# Tuning a nanobody against CutA

The target is the divalent-cation tolerance protein CutA from Planctomycetota.

Target sequence: MIRLFMVSHPVENADKLARSLVSKSLAACVHILPKGTSVYSWNGNLCEEEEVLLLVKTAAEPNLLTSEILEAHPHDCPEIIGLDISTGHQDYLDWILKSTKGTP

Starting nanobody, numbered sequentially along the chain: QVQLQESGGGLVQPGGSLRLSCTASESISSLDIVGWYRQISGKERELVARILTRSGATDYSDSVKGRFTITRDNTKNTVYLQMNSLKRGDTAVYYCNANSLKDRELLNIWGQGTQVTVSS

Predicted starting complex, target first:
């Protein structure tokens, strides 16, 4: 199954996480979006936090990918959301598969 | 320089079991991910199973799920592949691989391989 994972991360060291995932064949590509603001409610308080969103394209097993992100991520409960990719350019999808399920 | 040594290959009948070992010359906890790959004659190497050395999270190819189990023993610097219910199609050279990223330098290490033959 080929998925897009959306991972929120502090601006600092987001590039380090992205490089690590690609170099370990846990992601084919990680696109780091420009800094944005997350707004949410936590323990009755309105919270606002500057961070970046990482778009992680992968066919790696979700639990394997999530475990690596959790080990590297500075937060206790980081945003990690996976979406199944139902359609796309087949050559690109095949490249994701080979990059993350093939030989490193 | 880290080196990987595979052992445990051999000849086995269909339905049999083998356990492969991959021993690192240094601590495996300093490596990020260790895996078993195989090369079936005439084909490219393919993933069999891999394990994150620190968390223990695992990934398996579909062809081996439920039959093979990857584990690690950090105190022995060894990663194991327990292969049960072996089939003729599992005949291959099995290679251990370790990956790590340290200060932007990719470490990618392969063992020499160990032959597994499932005879009919």
């Amino acid at each position: 199954m080929i998925r897009l994972f959306m991972v929120s991360h502090p601006v600092e060291n987001a590039d380090k996480l992205a490089r690590s995932l690609v170099s370990k064949s846990l992601a084919a590509c990680v696109h780091i979006l420009p800094k944005g603001t997350s707004v949410y409610s936590w323990n009755g308080n309105l919270c606002e936090e500057e961070e970046v969103l990482l778009l992680v394209k992968t066919a790696a097993e979700p639990n394997l990918l999530t475990s690596e992100i959790l080990e590297a991520h500075p937060h206790d409960c980081p945003e990690i959301i996976g979406l199944d990719i139902s359609t796309g350019h087949q050559d690109y999808l095949d490249w994701i598969l080979k990059s993350t399920k093939g030989t490193p | 320089q880290v080196q990987l040594q595979e052992s445990g290959g051999g000849l086995v009948q269909p339905g049999g079991s083998l356990r492969l070992s991959c021993t690192a010359s240094e601590s495996i906890s300093s490596l990020d991910i260790v895996g078993w790959y195989r090369q079936i004659s005439g084909k490219e190497r393919e993933l069999v199973a891999r394990i994150l050395t620190r968390s223990g999270a695992t990934d398996y190819s579909d062809s081996v799920k439920g039959r093979f189990t990857i584990t690690r023993d950090n105190t022995k610097n060894t990663v194991y592949l327990q292969m049960n219910s072996l089939k003729r199609g599992d005949t291959a050279v099995y290679y251990c691989n370790a990956n790590s990223l340290k200060d932007r330098e990719l470490l990618n290490i392969w063992g020499q391989g160990t032959q597994v033959t499932v005879s009919s």

Every structure and every effect on binding here is computed rather than measured, resting on how a prediction model judges the interface.

## Design 1: Asp32→Glu and Leu101→Tyr

With the starting nanobody as the template, what do Asp32→Glu in CDR1 and Leu101→Tyr in CDR3 do?

Result: They are predicted to strengthen binding greatly, and this design becomes the template. Asp32 only rests against target Lys24, whereas Glu32 forms a salt bridge with it. The broad tyrosine ring keeps leucine's contacts with target Arg19 and Ser23 and adds Ser20 and Lys24 on the same helix. Either mutation could supply the gain.

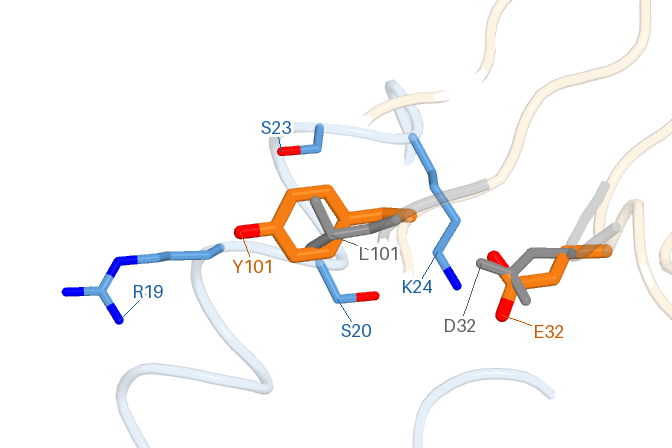
Leu101→Tyr and Asp32→Glu, with old side chains gray and new ones orange, beside target Arg19, Ser20, Ser23 and Lys24 in blue. These views use one predicted model apiece and draw its polar contacts as dashes; the text counts only contacts that most of the models share.

## Design 2: Ile33→Phe and Arg104→Trp

How does the binder respond to two aromatics, Ile33→Phe in CDR1 and Arg104→Trp in CDR3?

Result: It is expected to be a weaker binder, so the template stays. Trp104 lies against target Arg19 and removes a like-charge pairing. However, Phe33 trades target Leu26 for Ser25, and neighboring binder Glu32 loses its salt bridge, which may outweigh that relief.

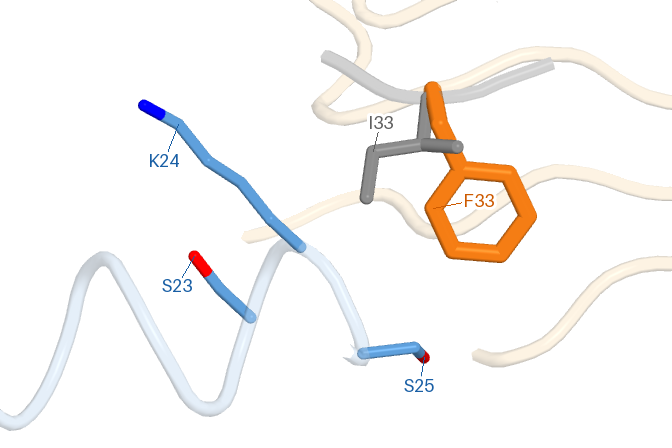
Ile33→Phe near target Ser23, Lys24 and Ser25, with the template overlaid on the new pose.

## Design 3: Glu32→Gln and Ser100→Tyr

What follows from Glu32→Gln in CDR1 with Ser100→Tyr in CDR3?

Result: Binding is predicted to weaken sharply, and neither mutation is kept. Neutral glutamine still touches target Lys24 but cannot form a salt bridge. Tyr100 finds no stable partner, while adjacent binder Tyr101 loses target Arg19, Ser20 and Lys24.

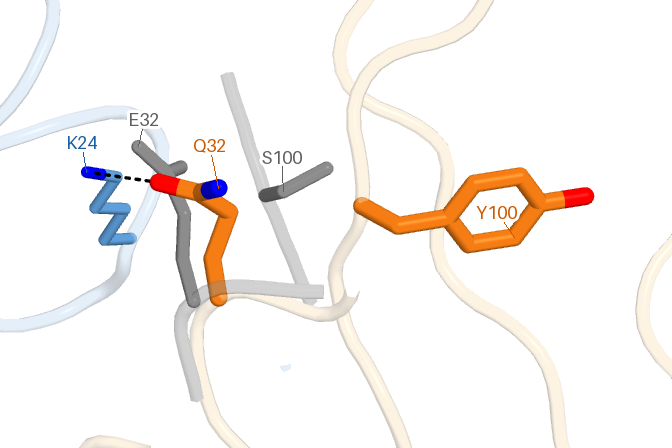
Glu32→Gln and Ser100→Tyr with target Lys24.

## Design 4: Ser55→Thr and Tyr101→Leu

What if Ser55→Thr in CDR2 accompanies Tyr101→Leu in CDR3?

Result: A much weaker binder is expected, and the template stands. Thr55 gains a hydrogen bond to target Ser67 and contact with Glu71, but Leu101 retains only target Ser23. The reduced coverage of that helix is a likely cost.

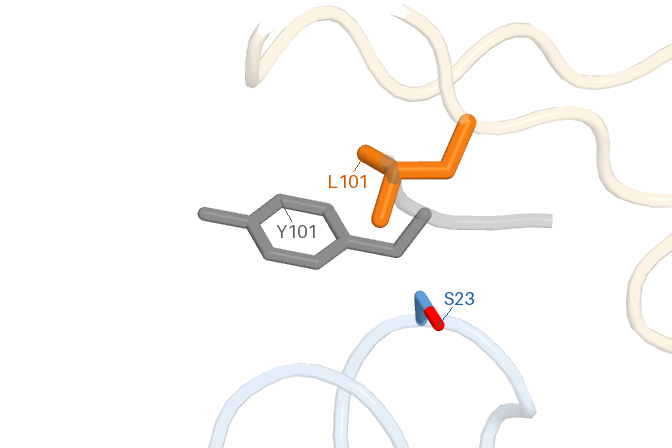
Tyr101→Leu beside target Ser23, with the template overlaid on the new pose.

## Design 5: Arg50→Gln and Asp59→Tyr

What happens when Arg50→Gln and Asp59→Tyr remove two charges from CDR2?

Result: The pair is predicted to weaken binding greatly and is dropped. In the template, Arg50 hydrogen-bonds to the target backbone at Ser25 and Thr100, while Asp59 bonds to the backbone of target Glu61 and forms a salt bridge with target Lys101. The variant cannot be placed reliably, so blaming the loss of these links is an inference.

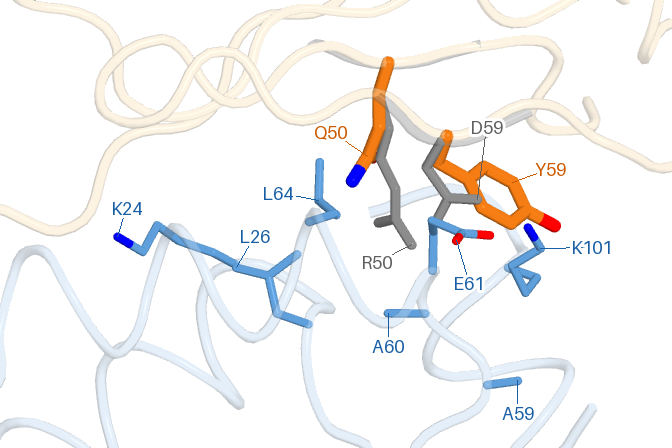
Arg50→Gln and Asp59→Tyr overlaid on the template pose near target Lys24, Glu61, Leu64 and Lys101.

## Design 6: Ser55→Leu and Asn108→Val

How do two hydrophobic replacements fare, Ser55→Leu in CDR2 and Asn108→Val in CDR3?

Result: They are predicted to weaken binding, leaving the template unchanged. Leu55 settles against target Ser67 and Glu71, where serine only grazes Ser67. Valine, though, cannot make the hydrogen bond from Asn108 to the backbone of target Pro104, and nonpolar contact with polar residues may be poor compensation.

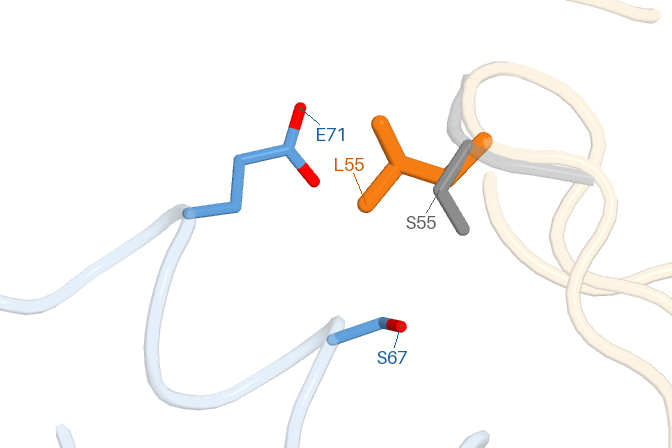
Ser55→Leu beside target Ser67 and Glu71.

## Design 7: Asp59→Met and Tyr101→His

What is the effect of Asp59→Met in CDR2 together with Tyr101→His in CDR3?

Result: This is expected to be a far weaker binder and is set aside. No dependable pose emerges. Methionine lacks the charge that pairs with target Lys101, and histidine offers a smaller ring to the helix carrying target Arg19, so two separate patches may suffer.

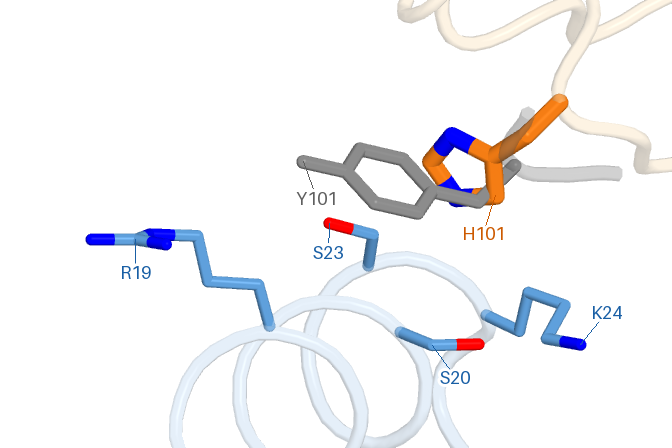
Tyr101→His overlaid on the template pose beside target Arg19, Ser20, Ser23 and Lys24.

## Design 8: Ile33→Trp and Arg50→Thr

What comes of enlarging a CDR1 residue with Ile33→Trp while shortening a CDR2 residue with Arg50→Thr?

Result: Predicted binding weakens greatly, and the template remains. The binder's placement is uncertain. Threonine is probably too short for arginine's bonds to the target backbone, and tryptophan may crowd the spot where isoleucine meets target Lys24 and Leu26.

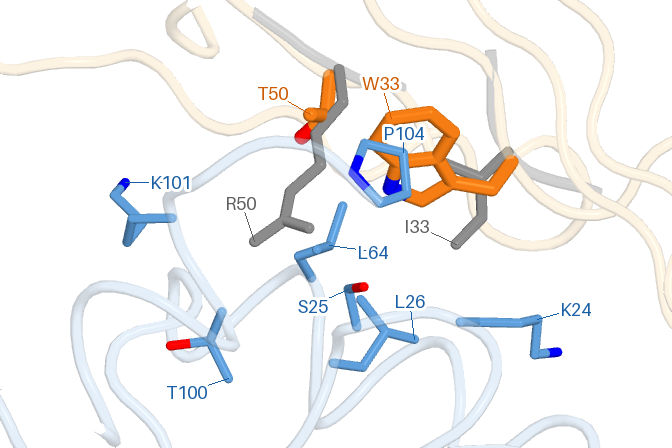
Ile33→Trp and Arg50→Thr overlaid on the template pose near target Lys24, Ser25, Leu26 and Thr100.

## Design 9: Leu52→Phe and Asn99→Asp

Where do Leu52→Phe in CDR2 and Asn99→Asp in CDR3 lead?

Result: The design is expected to bind much more weakly and is not kept. In the template, Leu52 sits against target Leu64, Ser67 and Glu68, while Asn99 only brushes the target. A rigid ring may fit that helix poorly, but without a trustworthy pose the cause stays open.

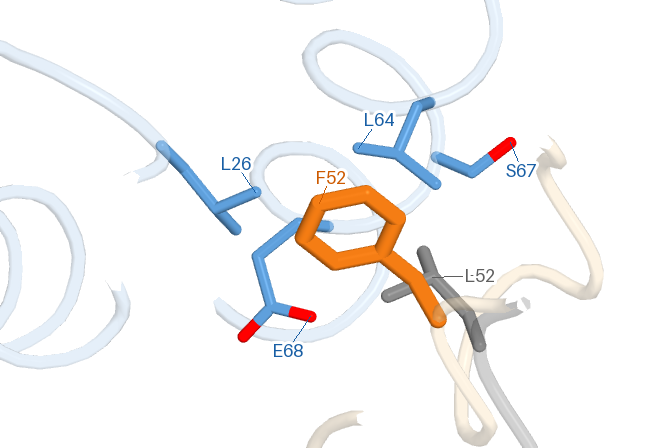
Leu52→Phe overlaid on the template pose among target Leu26, Leu64, Ser67 and Glu68.

## Design 10: Glu32→Lys and Arg104→Lys

What do two lysines bring, through Glu32→Lys in CDR1 and Arg104→Lys in CDR3?

Result: They are predicted to weaken binding severely, and both are discarded. Position 104 stays positive, but position 32 reverses the charge that pairs with target Lys24. Repulsion there is plausible, although the modelled complex is too uncertain to show it.

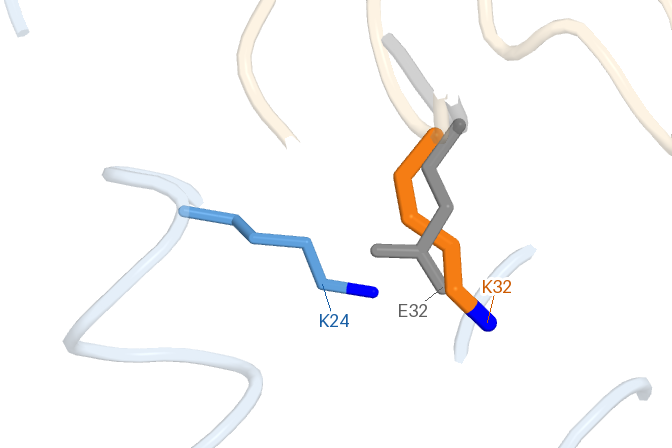
Glu32→Lys overlaid on the template pose beside target Lys24.

## Design 11: Arg50→Lys and Thr58→Tyr

How does CDR2 take Arg50→Lys and Thr58→Tyr?

Result: A far weaker binder is predicted, so the template holds. Lys50 keeps the hydrogen bond to the backbone of target Thr100 but loses the one to Ser25, suggesting that arginine's branched tip matters beyond its charge. Tyr58, like threonine, hardly reaches the target, though it may share the blame: nearby binder Tyr60 loses its backbone bond to target Lys101.

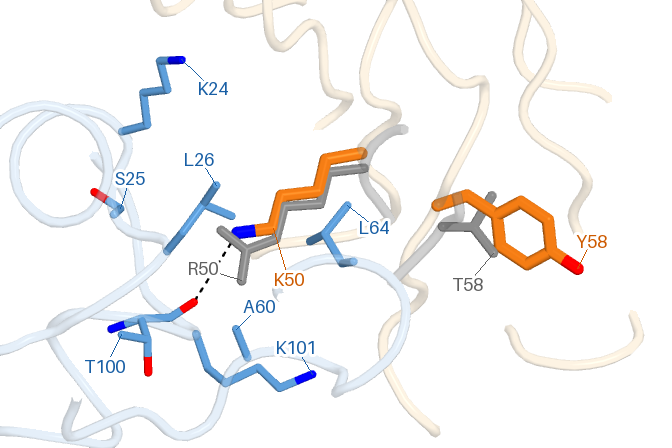
Arg50→Lys and Thr58→Tyr near target Ser25, Leu64, Thr100 and Lys101.

## Design 12: Ile33→Leu and Ser55→Tyr

What changes with Ile33→Leu in CDR1 and Ser55→Tyr in CDR2?

Result: Binding is predicted to weaken, and neither mutation carries forward. Leu33 keeps target Leu26 but exchanges Lys24 for Leu64, while Tyr55 reaches target Glu71. These contacts do not clearly explain the decline.

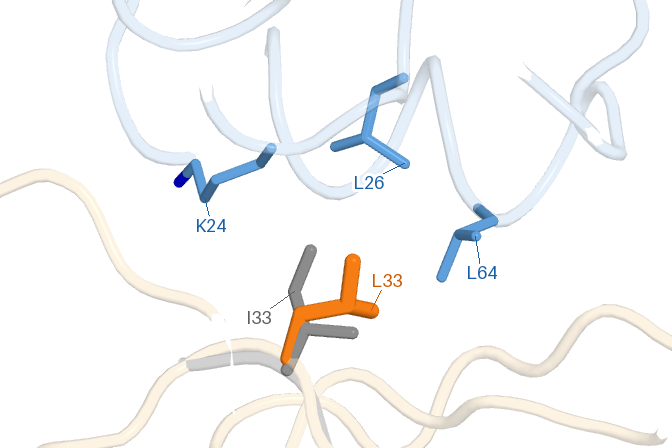
Ile33→Leu among target Lys24, Leu26 and Leu64.

## Design 13: Glu32→Asp and Arg104→Asp

What do two aspartates bring, through Glu32→Asp in CDR1 and Arg104→Asp in CDR3?

Result: This is expected to be a stronger binder, and it becomes the template. Asp32, the starting residue, now holds the salt bridge to target Lys24 as glutamate did. Asp104 turns a like-charge encounter with target Arg19 into a salt bridge. That reversal is the likelier source of the gain, though it is not tested alone.

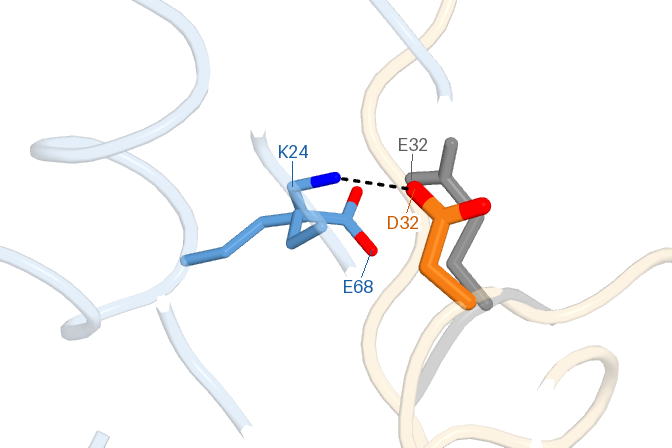
Glu32→Asp with target Lys24 and Glu68.

## Design 14: Thr58→Met and Asp59→Gly

How do the neighboring CDR2 mutations Thr58→Met and Asp59→Gly play out?

Result: They are predicted to weaken binding greatly and are left behind. Glycine gives up the salt bridge to target Lys101 and the hydrogen bond to the backbone of target Glu61. New links appear, from the Met58 backbone to target Asn63 and from binder Arg50 to target Glu61, but apparently do not make up the difference.

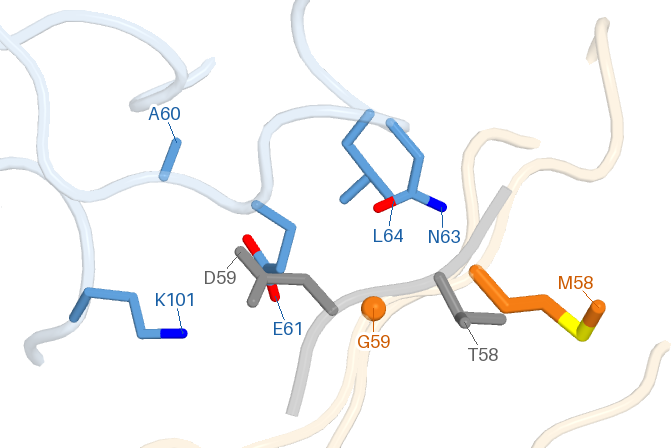
Thr58→Met and Asp59→Gly near target Glu61, Asn63, Leu64 and Lys101.

## Design 15: Asn97→Leu and Leu106→Pro

How does CDR3 take Asn97→Leu and Leu106→Pro?

Result: The pair is predicted to strengthen binding and joins the template. Leu97 rests on the nonpolar ring of target Pro104, which asparagine only skims, while Pro106 largely withdraws from target Ser23. Binder Leu47 gains a backbone hydrogen bond with target Gly102, and binder Asp104 a salt bridge with target Lys16, although some packing on target Thr103 goes. Both hydrophobic contact and a reshaped loop could contribute.

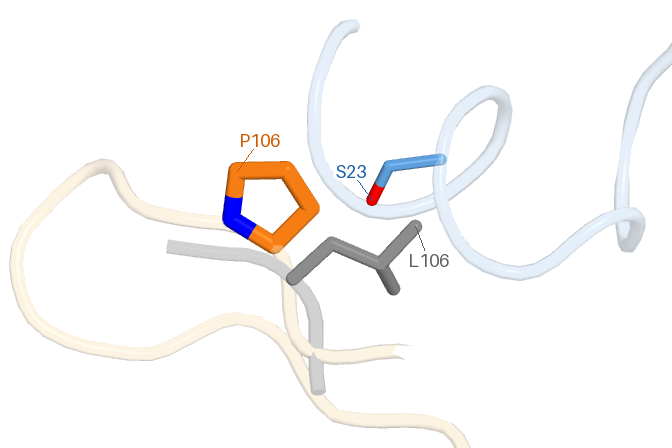
Leu106→Pro beside target Ser23.

## Design 16: Asp32→Tyr and Arg50→Lys

What if Asp32→Tyr in CDR1 is combined with Arg50→Lys in CDR2?

Result: A much weaker binder is expected, and the template is retained. No reliable pose is available. Tyrosine cannot form a salt bridge with target Lys24, and Lys50 may again miss the backbone of target Ser25, as in design 11.

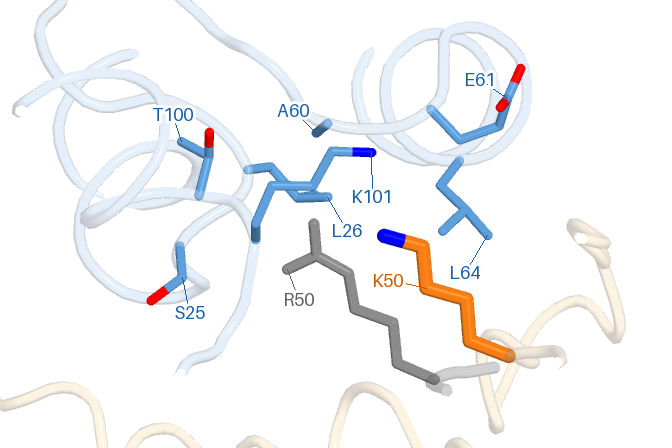
Arg50→Lys near target Ser25, Leu64 and Thr100.

## Design 17: Leu97→Asn and Tyr101→Met

What follows from Leu97→Asn and Tyr101→Met, both in CDR3?

Result: They are predicted to weaken binding and are not adopted. Asn97 makes only glancing contact with target Pro104. Met101 still lies against target Arg19 and Ser20, but lacks tyrosine's hydrogen bond to Arg19 and its contact with Lys24. Either mutation could account for the drop.

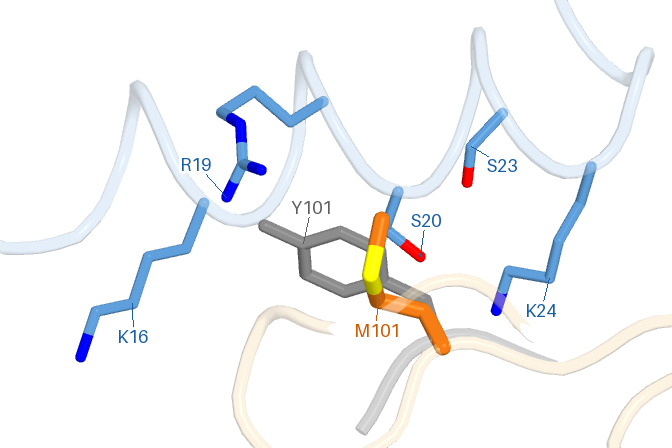
Tyr101→Met beside target Lys16, Arg19, Ser20, Ser23 and Lys24.

## Design 18: Ser55→Tyr and Thr58→Phe

What happens when Ser55→Tyr and Thr58→Phe put two rings into CDR2?

Result: Binding is predicted to weaken sharply, so the template stays. In the template, Ser55 just grazes target Ser67, and Thr58 target Glu61 and Leu64. Bulky replacements might disturb the loop, but the variant has no convincing placement, so contacts cannot settle the matter.

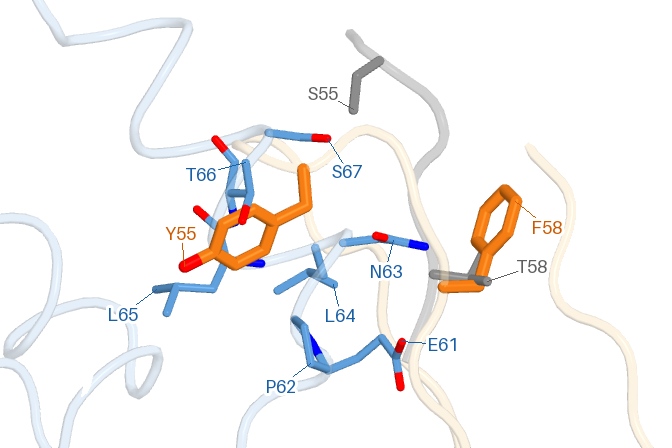
Ser55→Tyr and Thr58→Phe overlaid on the template pose along target Glu61 through Ser67.

## The final design and what CutA wants

The best overall is design 15, expected to be a far stronger binder than the starting nanobody. It carries Asn97→Leu, Leu101→Tyr, Arg104→Asp and Leu106→Pro, and its interface is modelled with confidence.

Final sequence: QVQLQESGGGLVQPGGSLRLSCTASESISSLDIVGWYRQISGKERELVARILTRSGATDYSDSVKGRFTITRDNTKNTVYLQMNSLKRGDTAVYYCLANSYKDDEPLNIWGQGTQVTVSS

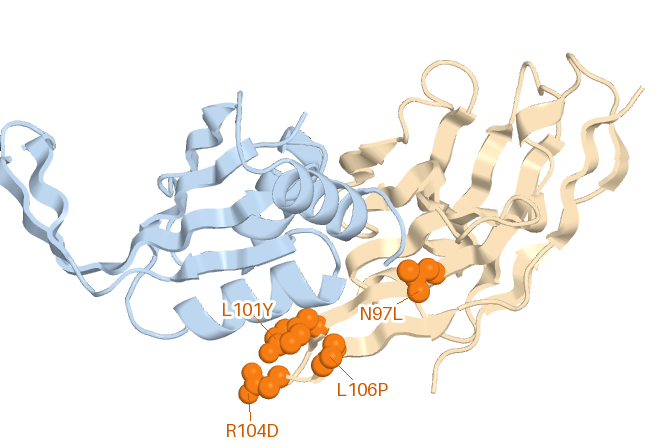
The final complex, with the target pale blue, the binder pale orange and side chains that differ from the start as orange spheres.

Along the positively charged target helix from Lys16 to Lys24, the predictions favor acidic partners and a broad ring. That means aspartate or glutamate at binder position 32 for target Lys24, aspartate at binder position 104 for target Lys16 or Arg19, and tyrosine at binder position 101 lying along the helix.

In CDR2, they favor keeping binder Arg50 for the backbone of target Ser25 and Thr100, and binder Asp59 for target Lys101 and the Glu61 backbone. Medium-sized aliphatic side chains supply packing: binder Ile33 on target Lys24 and Leu26, binder Leu52 on the helix around target Leu64, and binder Leu97, introduced alongside Pro106, on target Pro104.

The predictions disfavor designs that remove the acid at binder position 32 or 59, replace Arg50 even with lysine, exchange Tyr101 for something smaller, or add bulk at binder positions 33, 52, 55, 58 or 100. Because the mutations come in pairs, these preferences are inferences, best supported where several designs agree.